# Fitting a nanobody to ejaculatory bulb-specific protein 3

A methionine on a helix, with tyrosines nearby and charged residues around them, marks this site on ejaculatory bulb-specific protein 3 from Obtectomera. The binder is a nanobody (VHH). All structures and binding outcomes here come from computation, and none from measurement.

Target: MNVDDVISNRRLLIAYVKCVLEKGRCTPEGKELKSHITEALQSGCDKCTDRQRRSIRKVIKHLIHNENNYWNQLVNMYDPNKIYSKMYERELGTI

Starting nanobody: QVQLQESGGGLVQAGGSLRLSCVASGRTFSDRIVVWFRQAPGKERKFVAAIAGGIIQYAESVKGRFTISRDNAKNTVHLQMNSLKPEDTAVYYCHSGKLLRPGSYWGKGTQVTVSS

This is the structural model for those sequences.
Amino acid sequence: MNVDDVISNRRLLIAYVKCVLEKGRCTPEGKELKSHITEALQSGCDKCTDRQRRSIRKVIKHLIHNENNYWNQLVNMYDPNKIYSKMYERELGTI
Amino acid sequence: QVQLQESGGGLVQAGGSLRLSCVASGRTFSDRIVVWFRQAPGKERKFVAAIAGGIIQYAESVKGRFTISRDNAKNTVHLQMNSLKPEDTAVYYCHSGKLLRPGSYWGKGTQVTVSS
């Protein structure tokens, strides 16, 4: 998955986010993103590869800045205690 | 290499208090997410409390009774457990990690037993 292509194409990004929220169909790429977002919000991506961590960092930063409603939905679903999401917002929500 | 060591567990009567400590060697806690988990016999490991910079979170079952704190000078995170109940009986584990970075670490656990 080329994450830069995904975040630059809002329609594609929303389709993947809906897959992750279980509100739409999942392509293989969507399932891959779902597993990484889940790990990011539930463990800080502890088991991710370095490439996956760099990719998910870009996605999370983009969601916080440009798709905050979807970001909040993901947090409510996967990090309801806001352990990891508050740290992402602190570290990535500023420049 | 980084090692985490929990201490402060033991046997205590219901209504009593214990103070757990998690000490790290080799790295500071100051920029890490530190989480206490607990695991009762035959149960899955469950979240208790977390501290990350100025952000503190508690499981609903321990709010108002447990307090997590960090002493950066001693590279130590504490869990003060007050008004203990038999259902708090578990092995308590300390976990340290960083957002989107490799190298998370677990301690070996410390037993807390609360008798009625």

Numbering is sequential along each chain, without an antibody scheme. At the start, binder I33, A52, I55 and L99 surround that methionine, target M87. Binder F47 and A50 rest against target I83, while CDR3 reaches target G44, D46 and R53. Each variant mutates the reference, the best nanobody so far.

## CDR2 and CDR3 on either side of the methionine

Q: F29L with I55V: good idea or bad idea for binding?

A: Bad idea; predicted binding drops. Binder F29 has no stable contact, whereas I55 lies against target K86 and M87. Valine's shorter reach may matter, but the variant cannot be placed reliably.

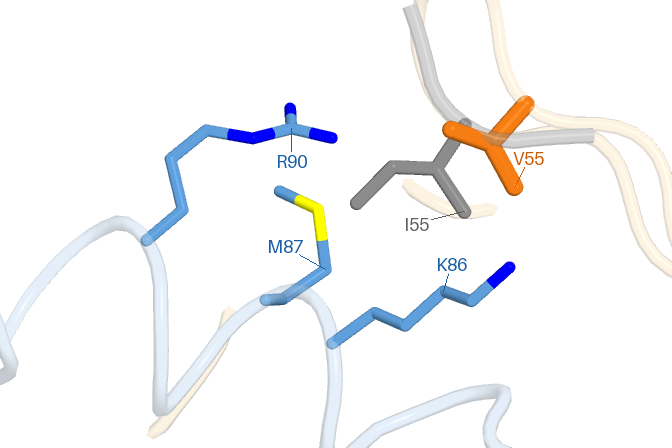
Binder I55V, old side chain gray and new orange, with target K86, M87 and R90 in blue. Here and below, any dashes link polar atoms that lie close in one sampled model; the description keeps to bonds found in a majority of the models.

Q: Do I55P, L100D and S104K raise binding?

A: They don't; they lower it in the model. The mutations replace the isoleucine on target M87, a leucine on target C45, R57 and Y88, and a serine hydrogen-bonded to target D46. Any could be costly, and the new geometry is uncertain.

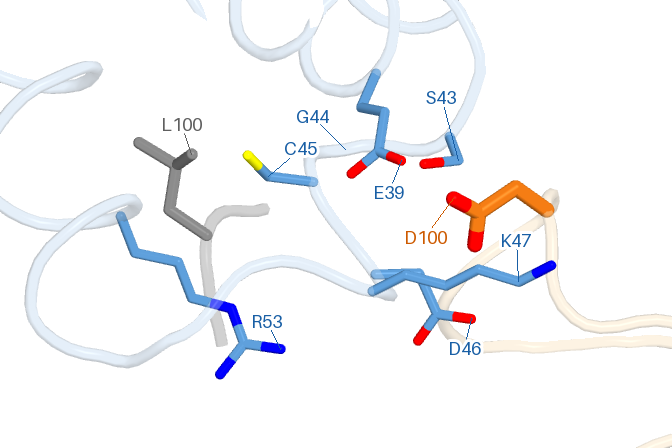
L100D, overlaid on the reference pose, near target G44, C45 and D46.

Q: How do G54V, L100F and S104L change binding?

A: They erode predicted binding. Binder G54 only grazes target R90, phenylalanine adds bulk where L100 already fits, and leucine cannot supply S104's hydrogen bond to target D46. Without a dependable pose, the cause stays open.

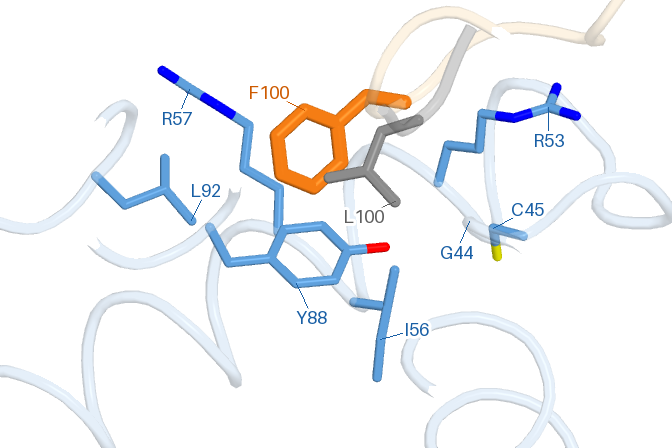
L100F among target C45, R53, R57 and Y88.

Q: Could you tell me whether I55V with Q57I improves affinity?

A: No, predicted affinity drops. Binder I55 covers target K86 and M87, while Q57 brushes target N81, K82 and K86; the new contacts are unresolved. Both variants containing V55 lose, which casts suspicion on it without isolating it.

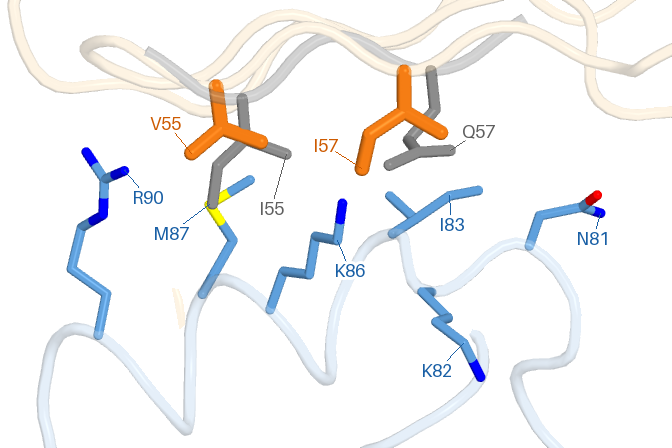
Q57I and I55V beside target I83, K86 and M87.

Q: Is L99Y with L100V a good idea or a bad one?

A: A bad one; modelled binding falls. Binder L99 nestles against target Y84, M87 and Y88, and L100 also touches Y88. Enlarging one and shortening the other may spoil the fit, though no trustworthy pose emerges.

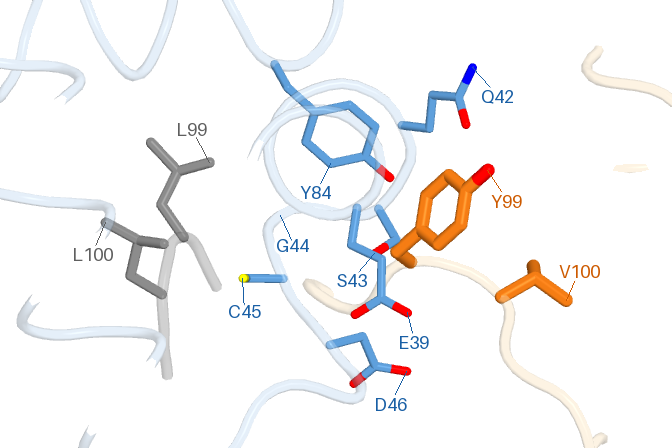
L99Y and L100V, overlaid on the reference pose, near target S43, G44 and Y84.

Q: Does A52L with G53N raise binding?

A: It doesn't; computed binding weakens. Binder A52 touches target M87, and G53 skims target R90. This turn may have little room for larger side chains, but their placement is uncertain.

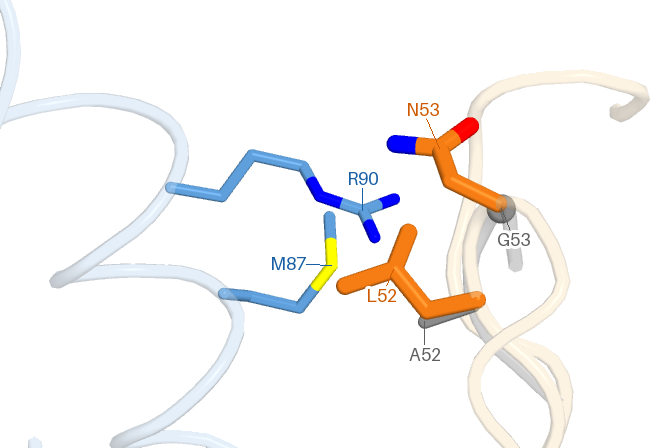
A52L and G53N, overlaid on the reference pose, with target M87 and R90.

Q: Briefly, what do I33V and L100F do to binding?

A: They are predicted to erode it. Valine trims a side chain resting on target Y84 and M87, while phenylalanine enlarges one against target C45, R57 and Y88. The resulting pose is too doubtful to explain the loss, and the starting design remains the reference.

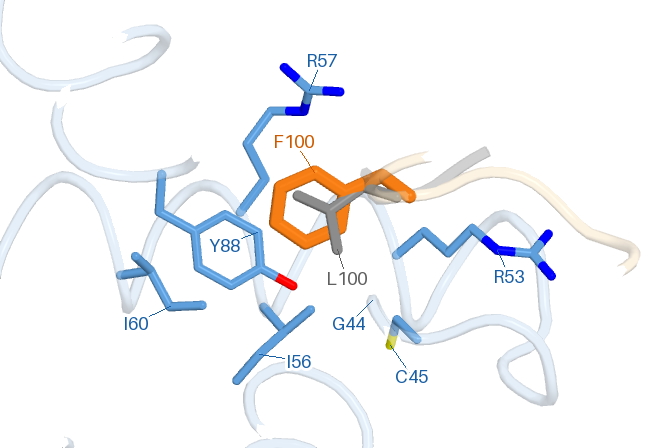
L100F near target C45, R57, I60 and Y88.

## Along target Y84, K86 and R90

Q: Would Q57I, G97L and R101S improve affinity?

A: Yes, predicted affinity improves, and all three carry forward. Binder I57 packs against target K86, which glutamine only brushed, and L97 reaches target Y84, where glycine offered nothing. S101, like the arginine before it, makes only glancing contact.

Elsewhere, binder A52 gains a backbone hydrogen bond to target R90, while binder I33 leaves target Y84 and binder A50 leaves target I83. The new nonpolar packing plausibly outweighs those losses, though no single mutation can claim the gain.

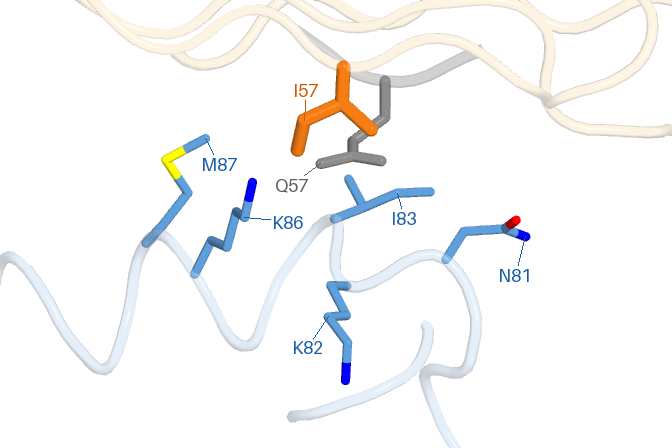
Q57I beside target N81, I83 and K86.

Q: A52G: good idea or bad idea?

A: Good idea; computed affinity rises, and G52 is kept. Removing the methyl group gives up most contact with target M87, and the backbone hydrogen bond to target R90 shifts from binder position 52 to G53. Glycine permits backbone angles that alanine disfavors, so the turn may settle more comfortably.

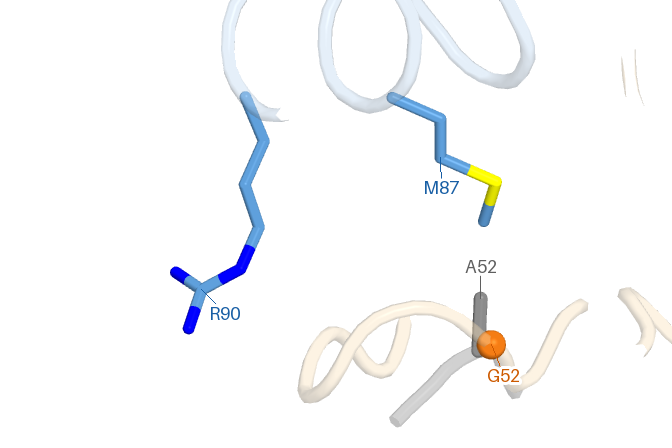
A52G with target M87 and R90.

Q: Do I55L and L100E raise binding?

A: In the model they do, and both join the reference. Binder L55 retains isoleucine's contacts with target K86, M87 and R90. E100 loses leucine's packing and its backbone hydrogen bond to target G44, and sits near the like charge of target E91. Binder S104 also packs less against target D46.

Binder L97 and L99 now reach target G44, so a resettled loop may compensate, but the contacts do not readily explain this gain.

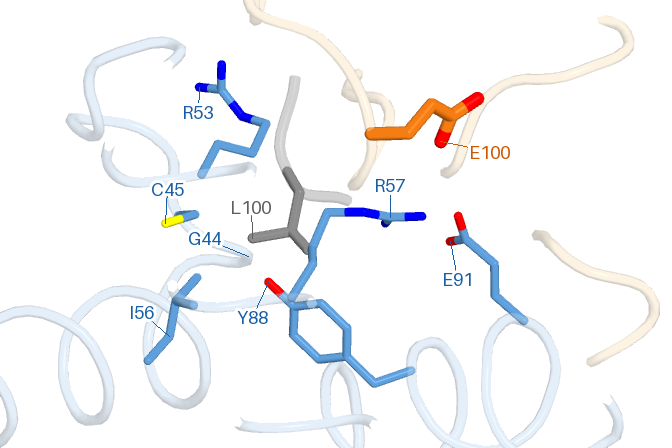
L100E among target G44, R57, Y88 and E91.

## CDR3 and the loop around target D46

Q: Could you say whether H95K with P102Q improves affinity?

A: Yes, expected affinity improves, and both are retained. Binder H95 hardly reaches target D46, whereas K95 forms a salt bridge with it and hydrogen-bonds to target Y84 and the S43 backbone. Binder P102 lies against target D50 and R53; Q102 lies against T49 and D50 and hydrogen-bonds to the C48 backbone.

Long hydrogen-bond donors seem to suit this loop's acid and exposed backbone, although the two contributions cannot be separated.

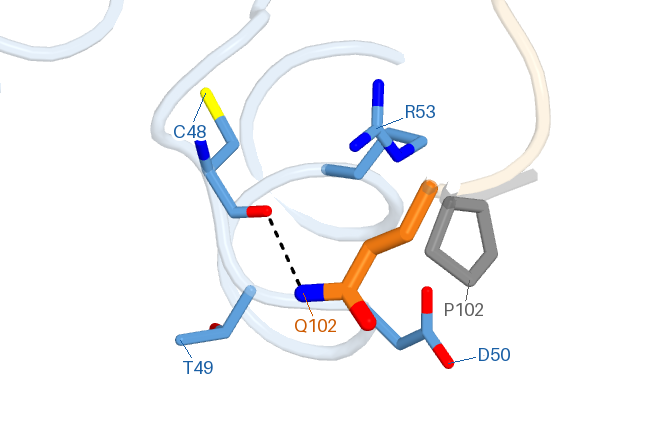
P102Q with target C48, T49, D50 and R53.

## The face around target Y84 and M87, and its charged rim

Q: V35D with L55Y: good or bad for binding?

A: Bad; predicted binding drops sharply, with no reliable pose. Binder V35 lies at the edge of target I83 and Y84, where burying an acid could be expensive. Tyrosine might also crowd L55's place against target K86, M87 and R90.

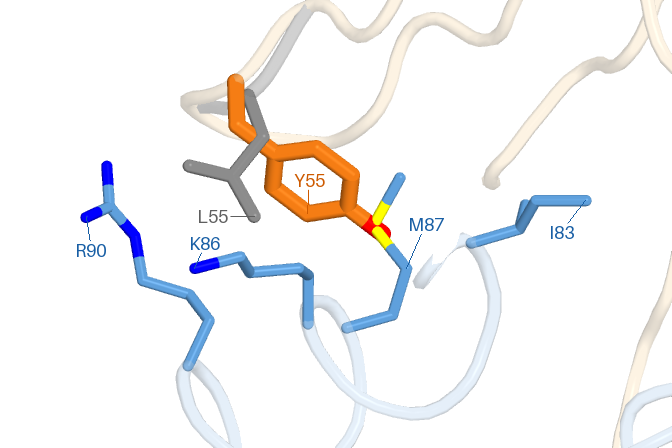
L55Y, overlaid on the reference pose, near target K86, M87 and R90.

Q: Does L97F raise binding?

A: It doesn't; it lowers modelled binding. Binder L97 touches both target G44 and Y84, while F97 keeps only Y84. A branched side chain apparently fills this space better than a flat ring.

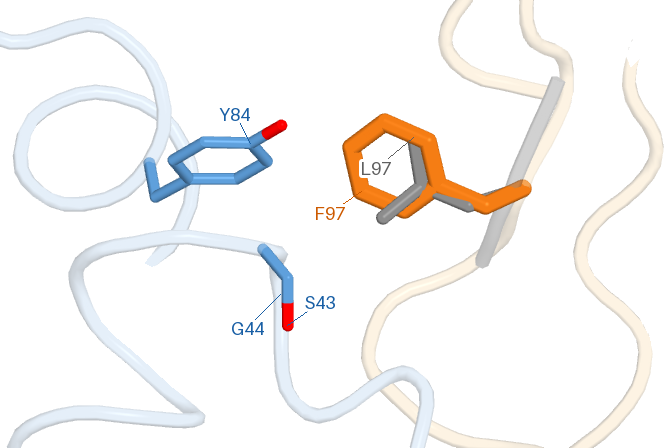
L97F with target S43, G44 and Y84.

Q: How do G53S, L97Y and S101Q affect binding?

A: They erode predicted binding severely. Binder Y97 keeps target Y84 but loses G44, and binder L99 exchanges target G44 for E91. Binder S53 keeps the backbone bond to target R90, adding packing there and a hydrogen bond to target E91. Binder Q101 preserves the backbone bond to target R53.

Added contacts thus guarantee nothing. The ring at 97 is suspect, given L97F, and losing glycine's flexibility may also hurt.

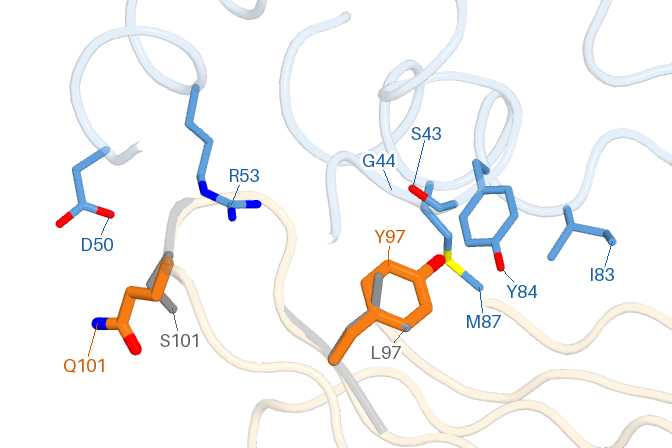
L97Y and S101Q near target G44, R53 and Y84.

Q: Would you tell me whether L55D improves affinity?

A: No, computed affinity drops. Binder D55 still touches target K86 and M87, and replaces packing against target R90 with a salt bridge. That pairing probably fails to repay the cost of stripping water from aspartate and giving up leucine's nonpolar surface.

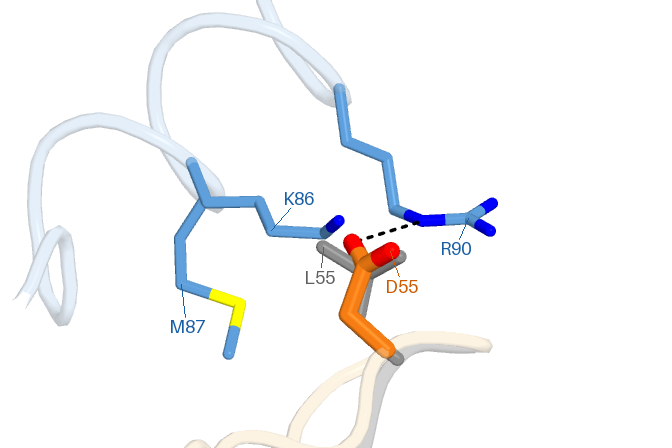
L55D beside target K86, M87 and R90.

Q: I57L: good idea or bad idea?

A: Neither, really; predicted binding holds steady, and I57 stays. Leucine keeps target K86 but loses I83, while binder L99 gains a backbone hydrogen bond to target R53. These changes may offset each other.

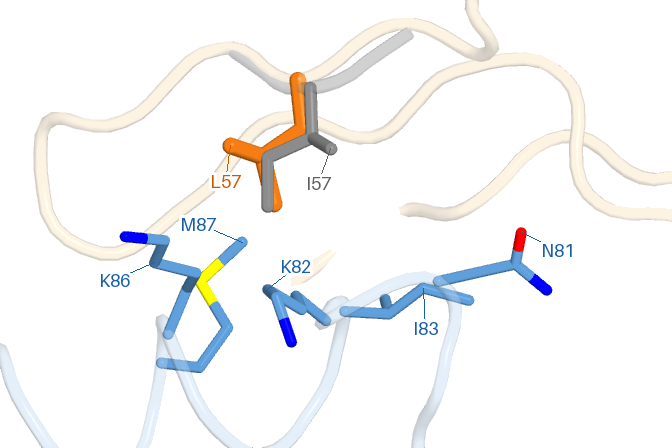
I57L with target I83 and K86.

Q: Do V35W and S101D raise binding?

A: They don't; they lower predicted binding steeply. Binder V35 just reaches target I83 and Y84, and the backbone of binder S101 hydrogen-bonds to target R53. The variant's pose is too uncertain to show what replaces these contacts. Both variants that mutate V35 lose heavily, so that position may need a small nonpolar side chain, though neither tests it alone.

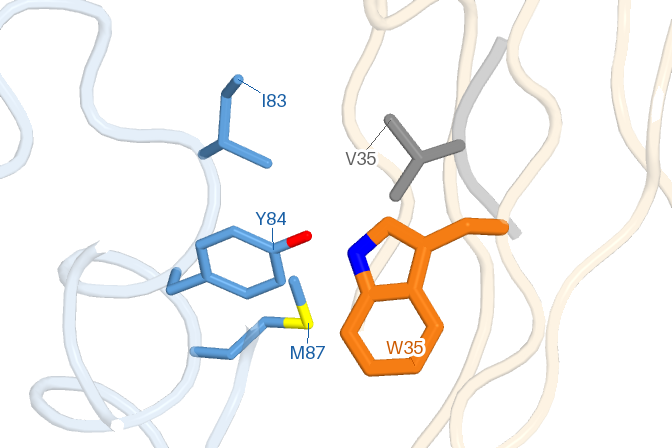
V35W near target I83, Y84 and M87.

Q: How does S101Q change binding?

A: It leaves modelled binding about as is, so S101 remains. Its backbone hydrogen bond to target R53 disappears with glutamine, but binder L99 makes one instead. This suggests that the earlier severe loss with S101Q owes more to G53S, L97Y or their combination.

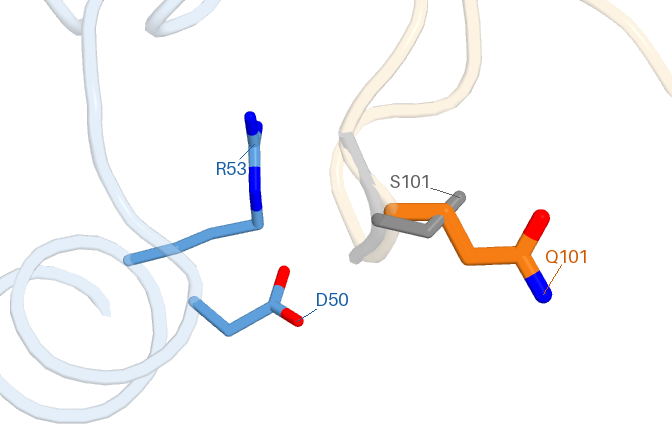
S101Q with target D50 and R53.

Q: Could you tell me whether I33V with L55D improves affinity?

A: No, predicted affinity falls a long way. Binder V33 still rests on target M87, while D55 keeps target K86 and forms a salt bridge with R90 but loses M87. Across the interface, binder Q102 lets go of target C48, T49 and D50. The loss exceeds that of L55D alone, so trimming I33 probably adds to the damage, perhaps by shifting how the nanobody sits.

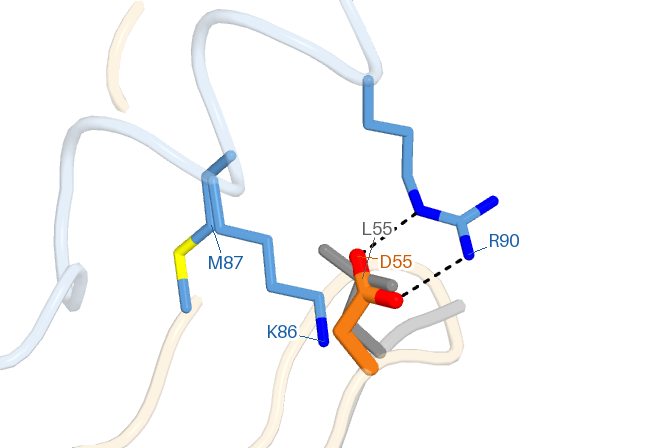
L55D with target K86, M87 and R90.

## The whole interface

The best design carries A52G, I55L, Q57I, H95K, G97L, L100E, R101S and P102Q. It is predicted to bind far better than the start, and its interface is modelled with confidence.

Final nanobody: QVQLQESGGGLVQAGGSLRLSCVASGRTFSDRIVVWFRQAPGKERKFVAAIGGGLIIYAESVKGRFTISRDNAKNTVHLQMNSLKPEDTAVYYCKSLKLESQGSYWGKGTQVTVSS

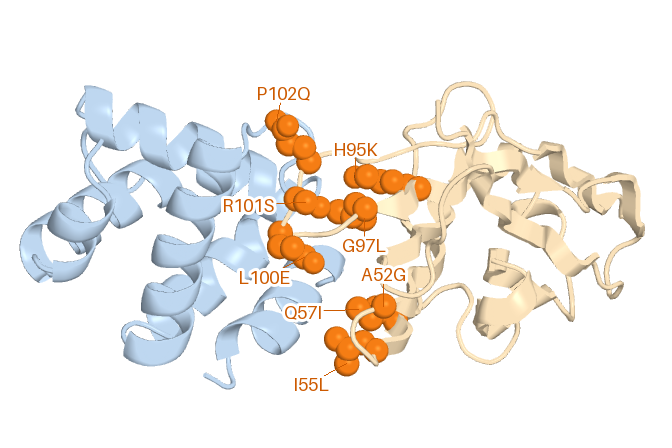
The final complex, target pale blue and binder pale orange, with side chains that differ from the start as orange spheres.

The predictions favor branched nonpolar side chains over the target helix bearing Y84 and M87: binder I33, L55, L97 and L99, with isoleucine or leucine at 57, and F47 alongside on target I83. They favor glycines at binder 52 and 53, where the backbone meets target R90. Along the target loop around D46, they favor hydrogen-bond donors, with binder K95 and S104 engaging the acid and Q102 the backbone.

They disfavor aromatic rings at binder 97 and aspartate at 55, even when it gains a salt bridge. With less certainty, because these mutations come only in combinations, they also disfavor shortening I33, enlarging the residues at 52 and 53, placing phenylalanine at 100, and putting an acid or a bulky ring at 35.